# Fitting a nanobody around a phenylalanine on putative VP5

This site on the target, putative VP5, posed a problem of mixed chemistry. A binder had to cover a phenylalanine and a methionine, both hydrophobic, while accommodating the polar groups around them. All structures and outcomes described here came from computational prediction, and none was measured at the bench.

Target sequence: MKYGIYAIFDAVSGVFTAPTIDLADSAAARNFRKMCADAGSMVNFAPADFAIYRIGDFDVETGAITPLSPVMCVLRGSDVKGDENV

Starting nanobody: EVQLVESGGGLVQPGGSLTLSCAASGFTSSNNKNAWYRQAPGKKRELVAAINSGGTTAYMDSVKGRFTISRDNAKNSVYLQMNSLRAEDTAVYYCARYDPDVDDRVSWGQGTLVTVSS

Modelled complex:
Amino acid sequence: MKYGIYAIFDAVSGVFTAPTIDLADSAAARNFRKMCADAGSMVNFAPADFAIYRIGDFDVETGAITPLSPVMCVLRGSDVKGDENV
Amino acid sequence: EVQLVESGGGLVQPGGSLTLSCAASGFTSSNNKNAWYRQAPGKKRELVAAINSGGTTAYMDSVKGRFTISRDNAKNSVYLQMNSLRAEDTAVYYCARYDPDVDDRVSWGQGTLVTVSS
Repeated sequence: MKYGIYAIFDAVSGVFTAPTIDLADSAAARNFRKMCADAGSMVNFAPADFAIYRIGDFDVETGAITPLSPVMCVLRGSDVKGDENV
Repeated sequence: EVQLVESGGGLVQPGGSLTLSCAASGFTSSNNKNAWYRQAPGKKRELVAAINSGGTTAYMDSVKGRFTISRDNAKNSVYLQMNSLRAEDTAVYYCARYDPDVDDRVSWGQGTLVTVSS
């Protein structure tokens, strides 16, 4: 069984956040949408500057980490604005 | 078009305090957001603090408890109170503004230098 390894890219700074692990791309995307809407999150300032990427896989049975090359964009902050229309 | 002018930078001792100011002119809306970024020499620009139109704030972990972002809507101004300054806080600080009702992109000031010398 493989979990995804995810990190948020900030296009202004050109760096990724410390990575997290989620069960699937949909779970990571949901958490990112919550950050975009959360006024207490730094991402909320200008969500269009951020995107969440899948950067690798984690095998829970072996402990193996397999990096993705290239990393895969899961959700862009610019696309979240339509879901949070208030 | 929005113009942003930062002020208040300078030389300060470790443990000292400074207040940065950012005055904005041009179009505004009720949904404008403000932030402070900083960039140390040879490093990438990083988001330090943000404040939304309703006054809710967010901070990077290394400045929580030391820095406070605030806004004065009557003066169309944003402030960064920096306390307990450390050498690693030395950077050019940039005011940033984003108004999702009007702007396609974040607007930037020219920056103000903060030097914390031990």

In the starting model, target F45 lay in a helical stretch, surrounded by binder K33, A35, Y37, A50, A96, Y98 and V106. Binder L47, T56 and A58 covered the neighbouring target segment, A39 to M42. Each mutant was built on the working design, the best so far, and compared with it. All edited positions belonged to the binder, whose three binding loops are called CDR1, CDR2 and CDR3.

## The F45 pocket and the segment beside it

T56I+A58G gave a poorer predicted binder. In CDR2, T56 had rested on target A39, and A58 on G40, S41 and M42, but the mutant could not be placed reliably. Glycine removed a methyl group and may have loosened the backbone, though neither edit was tested alone.

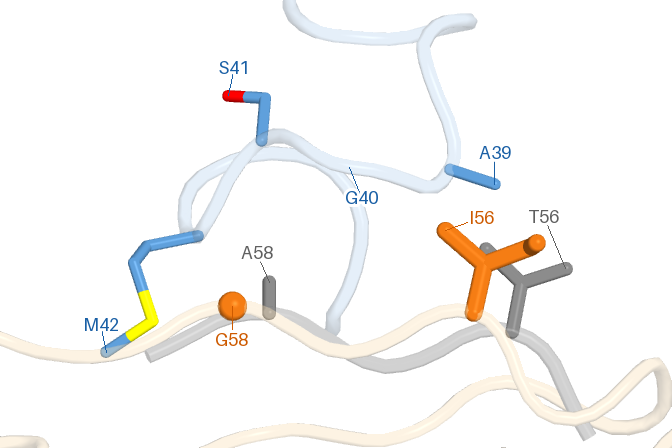
A58G and T56I beside target A39 to M42, with old side chains in gray, new ones in orange and target residues in blue. Dashes in these pictures mark polar contacts in a single prediction; the text counts only contacts that most of the models share.

With T57L+A96P, the modelled interface deteriorated. T57 had only grazed target A39 and G40, whereas A96, at the base of CDR3, had lain against F45. No dependable arrangement emerged. Proline lacks a backbone hydrogen-bond donor and could have distorted that base.

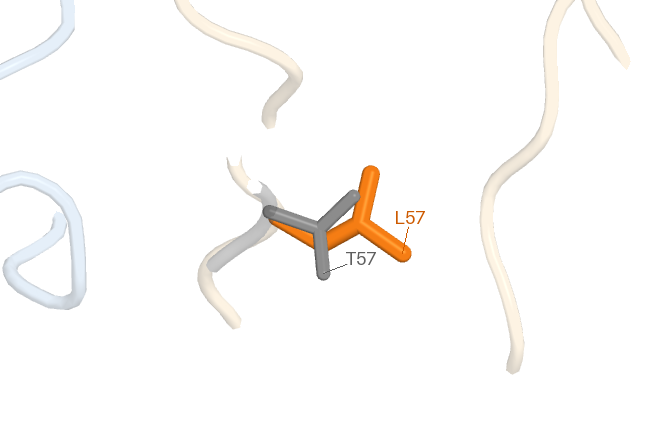
T57L, with no target residue near enough to be drawn.

K33V+A35G was inferior by the score. Both CDR1 residues had touched target F45, and K33 had also hydrogen-bonded to the backbone of target N44. The new contacts were uncertain, but a valine side chain cannot form that bond, and glycine offers the ring less surface.

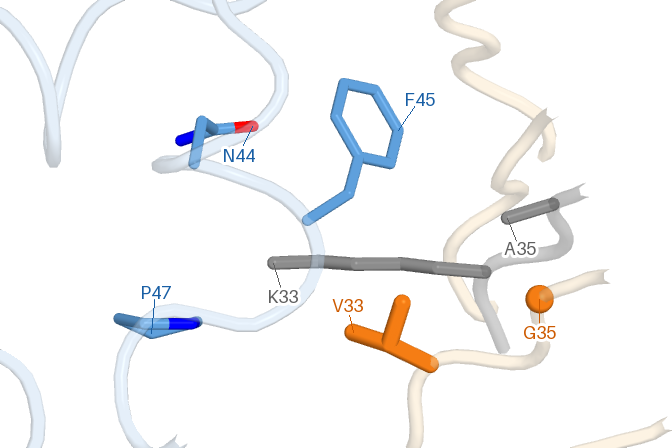
K33V and A35G near target N44, F45 and P47.

A50V+N52R made a poorer predicted binder. In CDR2, A50 had sat against target F45 and N52 had brushed A39. The mutant found no convincing fit, perhaps because one or both larger side chains crowded the target.

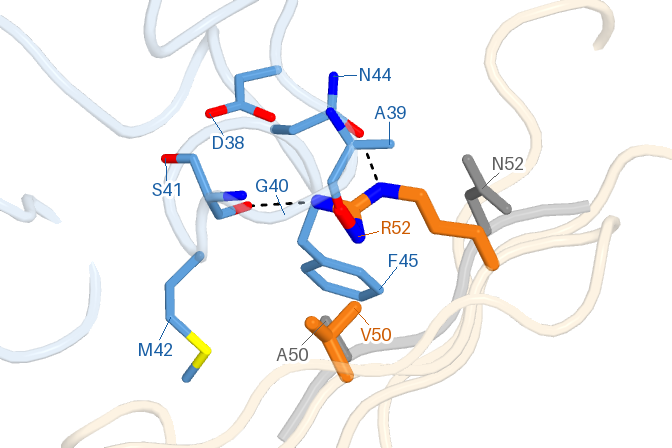
N52R and A50V with target D38 to M42, N44 and F45.

N34F+T57H+Y59W left the modelled interface about as good as before and was not kept. Before and after, position 34 only skimmed target F45, position 57 skimmed A39 and G40, and position 59 skimmed M42. The new rings apparently lay too far out to add useful packing.

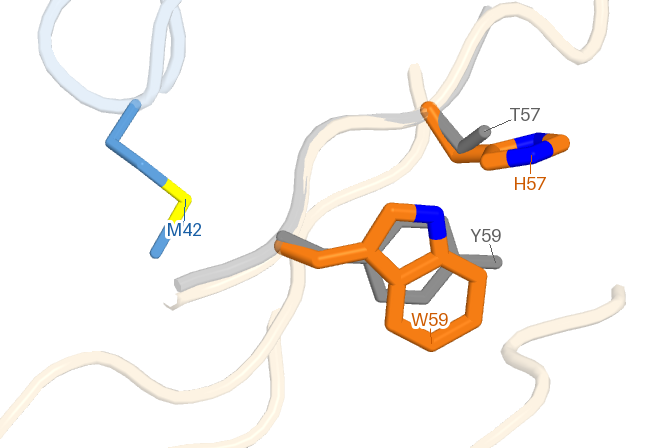
T57H and Y59W near target M42.

A50I+N52R+Y98W proved inferior by the score. Originally, A50 had met target F45, N52 had lain at the edge of A39, and Y98 in CDR3 had covered F45 and A46. With all three enlarged, the binder's position became uncertain, which suggested crowding without locating it.

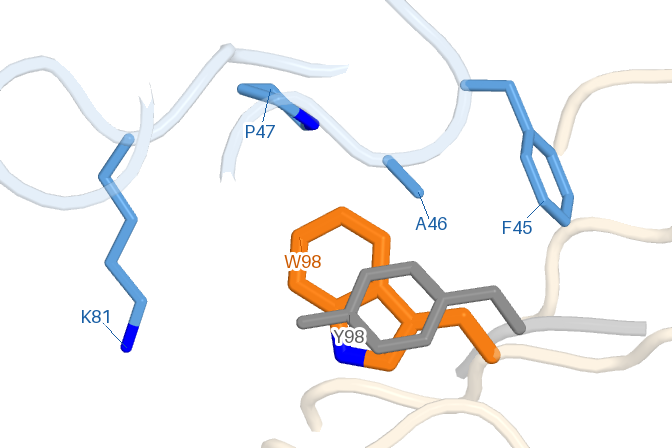
Y98W with target F45, A46, P47 and K81.

The modelled interface deteriorated with A58F+R97L. A58 had fitted against target G40 to M42, while R97 had scarcely reached F45. No reliable complex was predicted. Phenylalanine may have been too bulky there, or losing arginine may have unsettled CDR3.

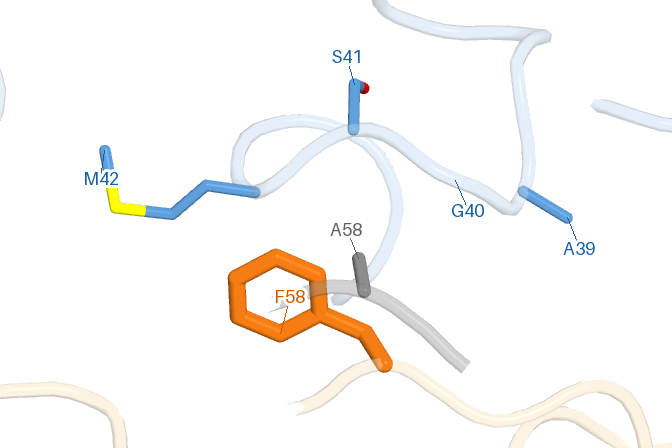
A58F beside target A39 to M42.

K33L+A96L+Y98F yielded a poorer predicted binder. All three original residues had lined the pocket for target F45, and their replacements had no dependable contacts. The edits removed the amine that bonded to target N44 and added bulk beside the ring, either of which could have outweighed the extra hydrophobicity.

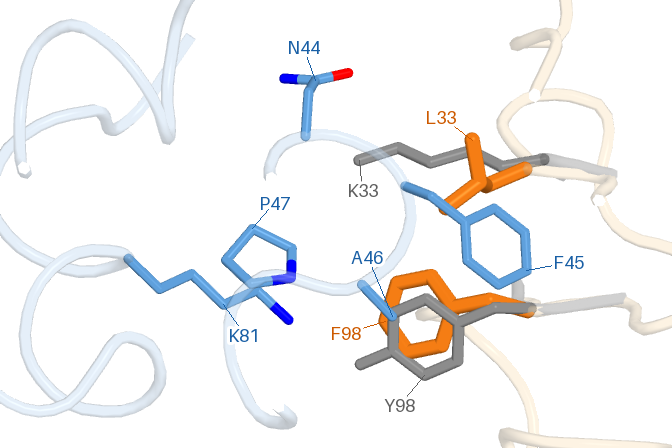
K33L and Y98F laid onto the working design's pose, near target N44 to P47 and K81.

A35N+A58N+P100Q came out inferior by the score. A35 had contacted target F45, A58 had contacted G40 to M42, and P100 had just reached K81. The mutant's placement was unresolved. A polar amide at position 35, pressed against a hydrophobic ring, was one plausible cause.

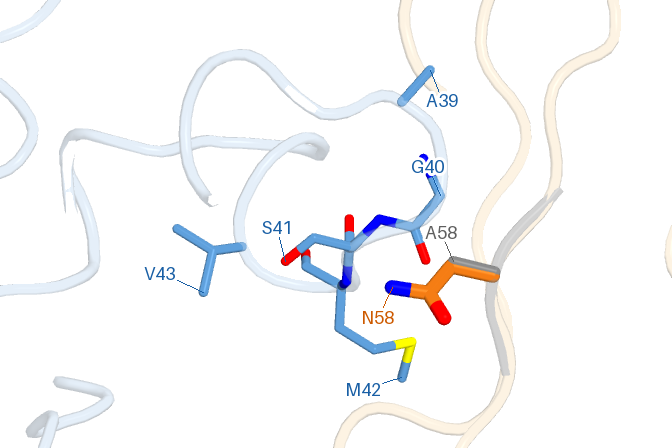
A58N laid onto the working design's pose, beside target A39 to V43.

A35D+A50L was a poorer predicted binder. Both alanines had bordered target F45, and without them no clear binding geometry remained. Burying a carboxylate costs it its hydration, and leucine may have taken space that the ring needed.

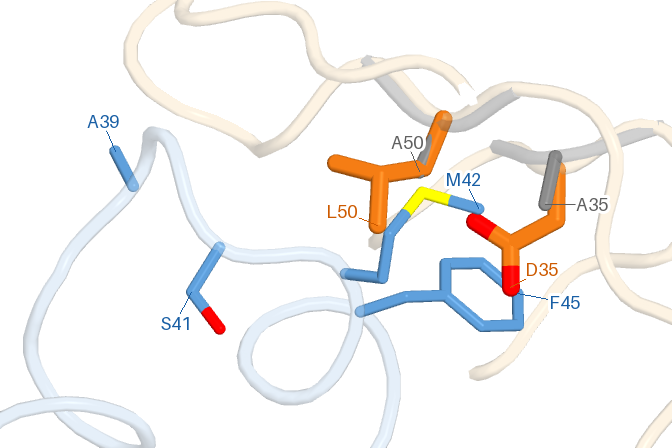
A50L and A35D laid onto the working design's pose, with target A39, S41, M42 and F45.

## CDR2 and CDR3 around the rim

With T56Y+V106F, the modelled interface deteriorated, so the starting nanobody remained the working design. T56 had leaned on target A39 and V106 on F45. The aromatic replacements could not be positioned with confidence, possibly because there was too little room.

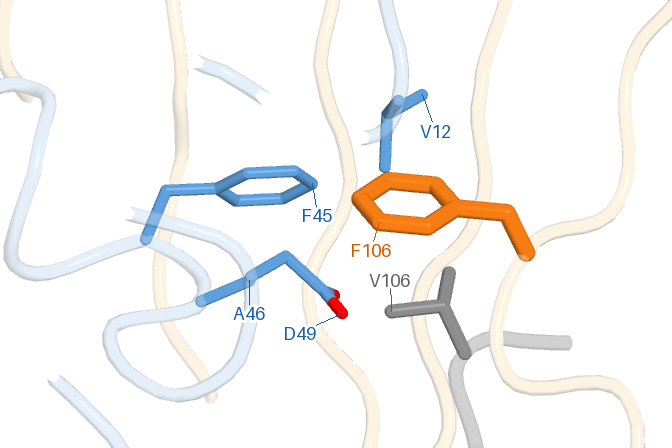
V106F among target V12, F45, A46 and D49.

T56I+V106K gave a better predicted binder and became the working design. I56 kept the contact with target A39. K106 still lay against F45 and added a salt bridge to target D49, although binder A96 lost its contact with F45. Lysine seemed suited to this boundary, offering a hydrocarbon stem to the ring and a charged tip to the acid. Its contribution could not be separated from that of I56.

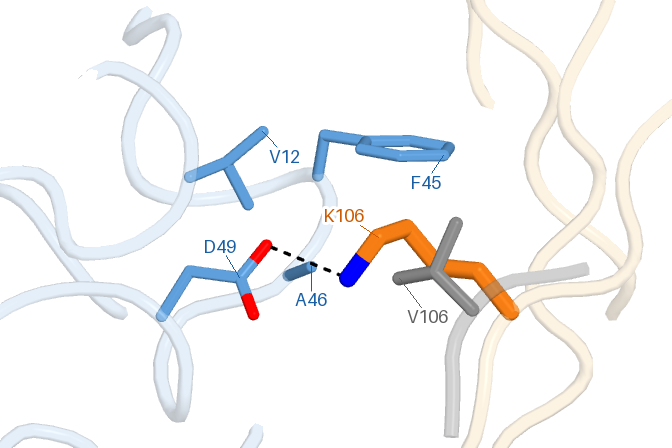
V106K among target V12, F45, A46 and D49.

S53G+P100A was inferior by the score to this new working design. Neither residue had held a steady target contact, yet the mutant had no trustworthy placement. The contacts did not explain the result, though greater loop flexibility was a possibility.

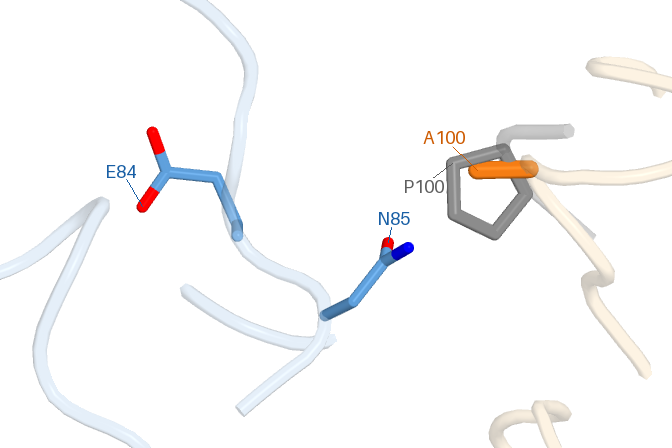
P100A near target E84 and N85.

With A58N+Y98R+V102E, the modelled interface improved greatly, and all three edits were carried forward. N58 retained the packing on target G40 to M42 and added a hydrogen bond to the A39 backbone. Y98 had by then been packing only on F45, whereas R98 covered F45 and A46, hydrogen-bonded to the F45 backbone and formed a salt bridge with target E84. Position 102 made no lasting contact in either form. Elsewhere, binder M60 met target M42, and binder A96 regained F45. Arginine appeared to combine packing and charge pairing much as K106 did, but this mutant did not isolate it.

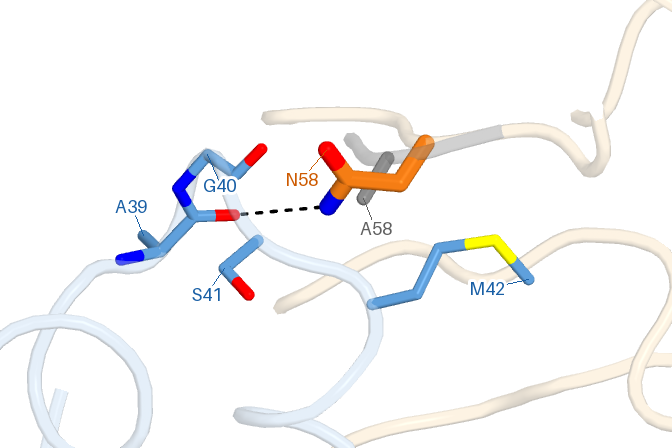
A58N beside target A39 to M42.

N58A+D101E was superior by the score and became the working design. The restored alanine still fitted against target G40 to M42 but gave up the bond to A39, which was therefore probably dispensable. D101 had made no steady contact, and E101 only brushed target N85. Binder P100 now met target E84 and binder D104 met target A48, while binder M60 left M42. A resettling of CDR3 may have contributed.

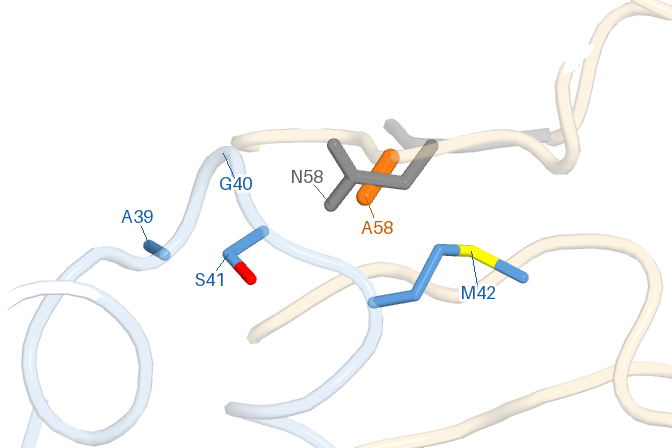
N58A beside target A39 to M42.

## CDR1 and CDR3 along the N44–F45 backbone

N31L+R98V produced a far poorer predicted binder. Position 31 lost its faint contact with target N85. V98 still touched F45 but lacked arginine's backbone hydrogen bond, its A46 packing and its E84 salt bridge. Binder K33 also lost a hydrogen bond to target N44, and binder P100 left E84. Binder D104 exchanged its like-charge proximity to E84 for a salt bridge with target K81, which evidently did not compensate. This supported a role for R98, although N31L came with it.

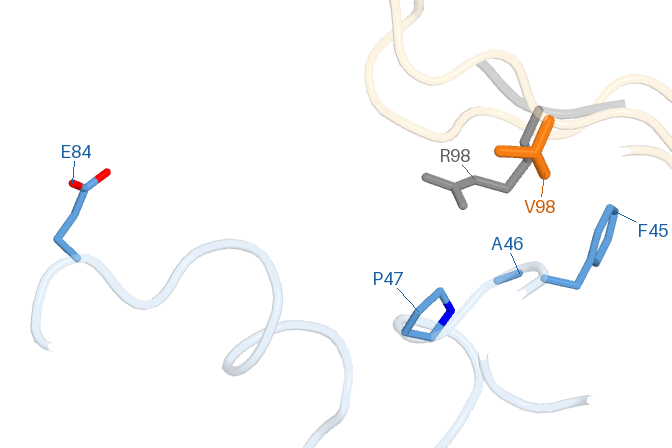
R98V with target F45, A46, P47 and E84.

With K33Q+I56L, the modelled interface deteriorated sharply. K33 had bonded to both the backbone and side chain of target N44 while lying against F45, and I56 had touched A39. The mutant could not be reliably placed. Shorter, neutral glutamine may have failed to reproduce lysine's bonds, though the altered branching at position 56 could also have mattered.

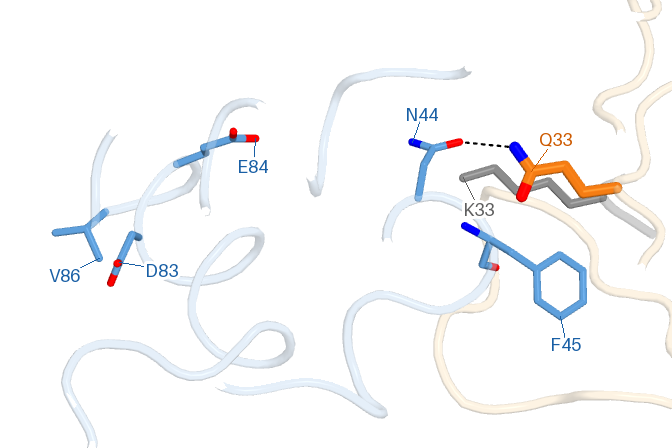
K33Q near target N44, F45, D83, E84 and V86.

## The whole interface

The best design came from the N58A+D101E mutant and was a far better predicted binder than the start, with a confidently modelled interface. It carried T56I+Y98R+D101E+V102E+V106K, with position 58 back at alanine.

Final sequence: EVQLVESGGGLVQPGGSLTLSCAASGFTSSNNKNAWYRQAPGKKRELVAAINSGGITAYMDSVKGRFTISRDNAKNSVYLQMNSLRAEDTAVYYCARRDPEEDDRKSWGQGTLVTVSS

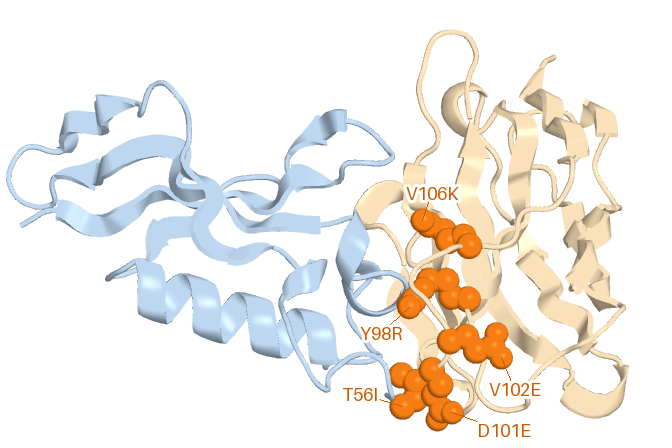
The final complex, with the target in pale blue, the binder in pale orange and side chains that differ from the start as orange spheres.

The predictions favored a snug pocket for target F45, lined by small binder residues A35, A50 and A96 and by framework Y37 and L47. Around it they favored long, positively charged side chains that touched the ring and reached a polar target partner: K33 to N44, R98 to E84 and K106 to D49. Along target A39 to M42, the preferred design used isoleucine at 56 and alanine at 58, where asparagine was also accommodated.

Because edits always came in groups, these preferences remained inferences. They argued against bulky or polar replacements for the pocket alanines, aromatic rings at 56, 58 or 106, glycine or proline in the pocket lining, and trading the long basic side chains at 33 and 98 for shorter, neutral ones.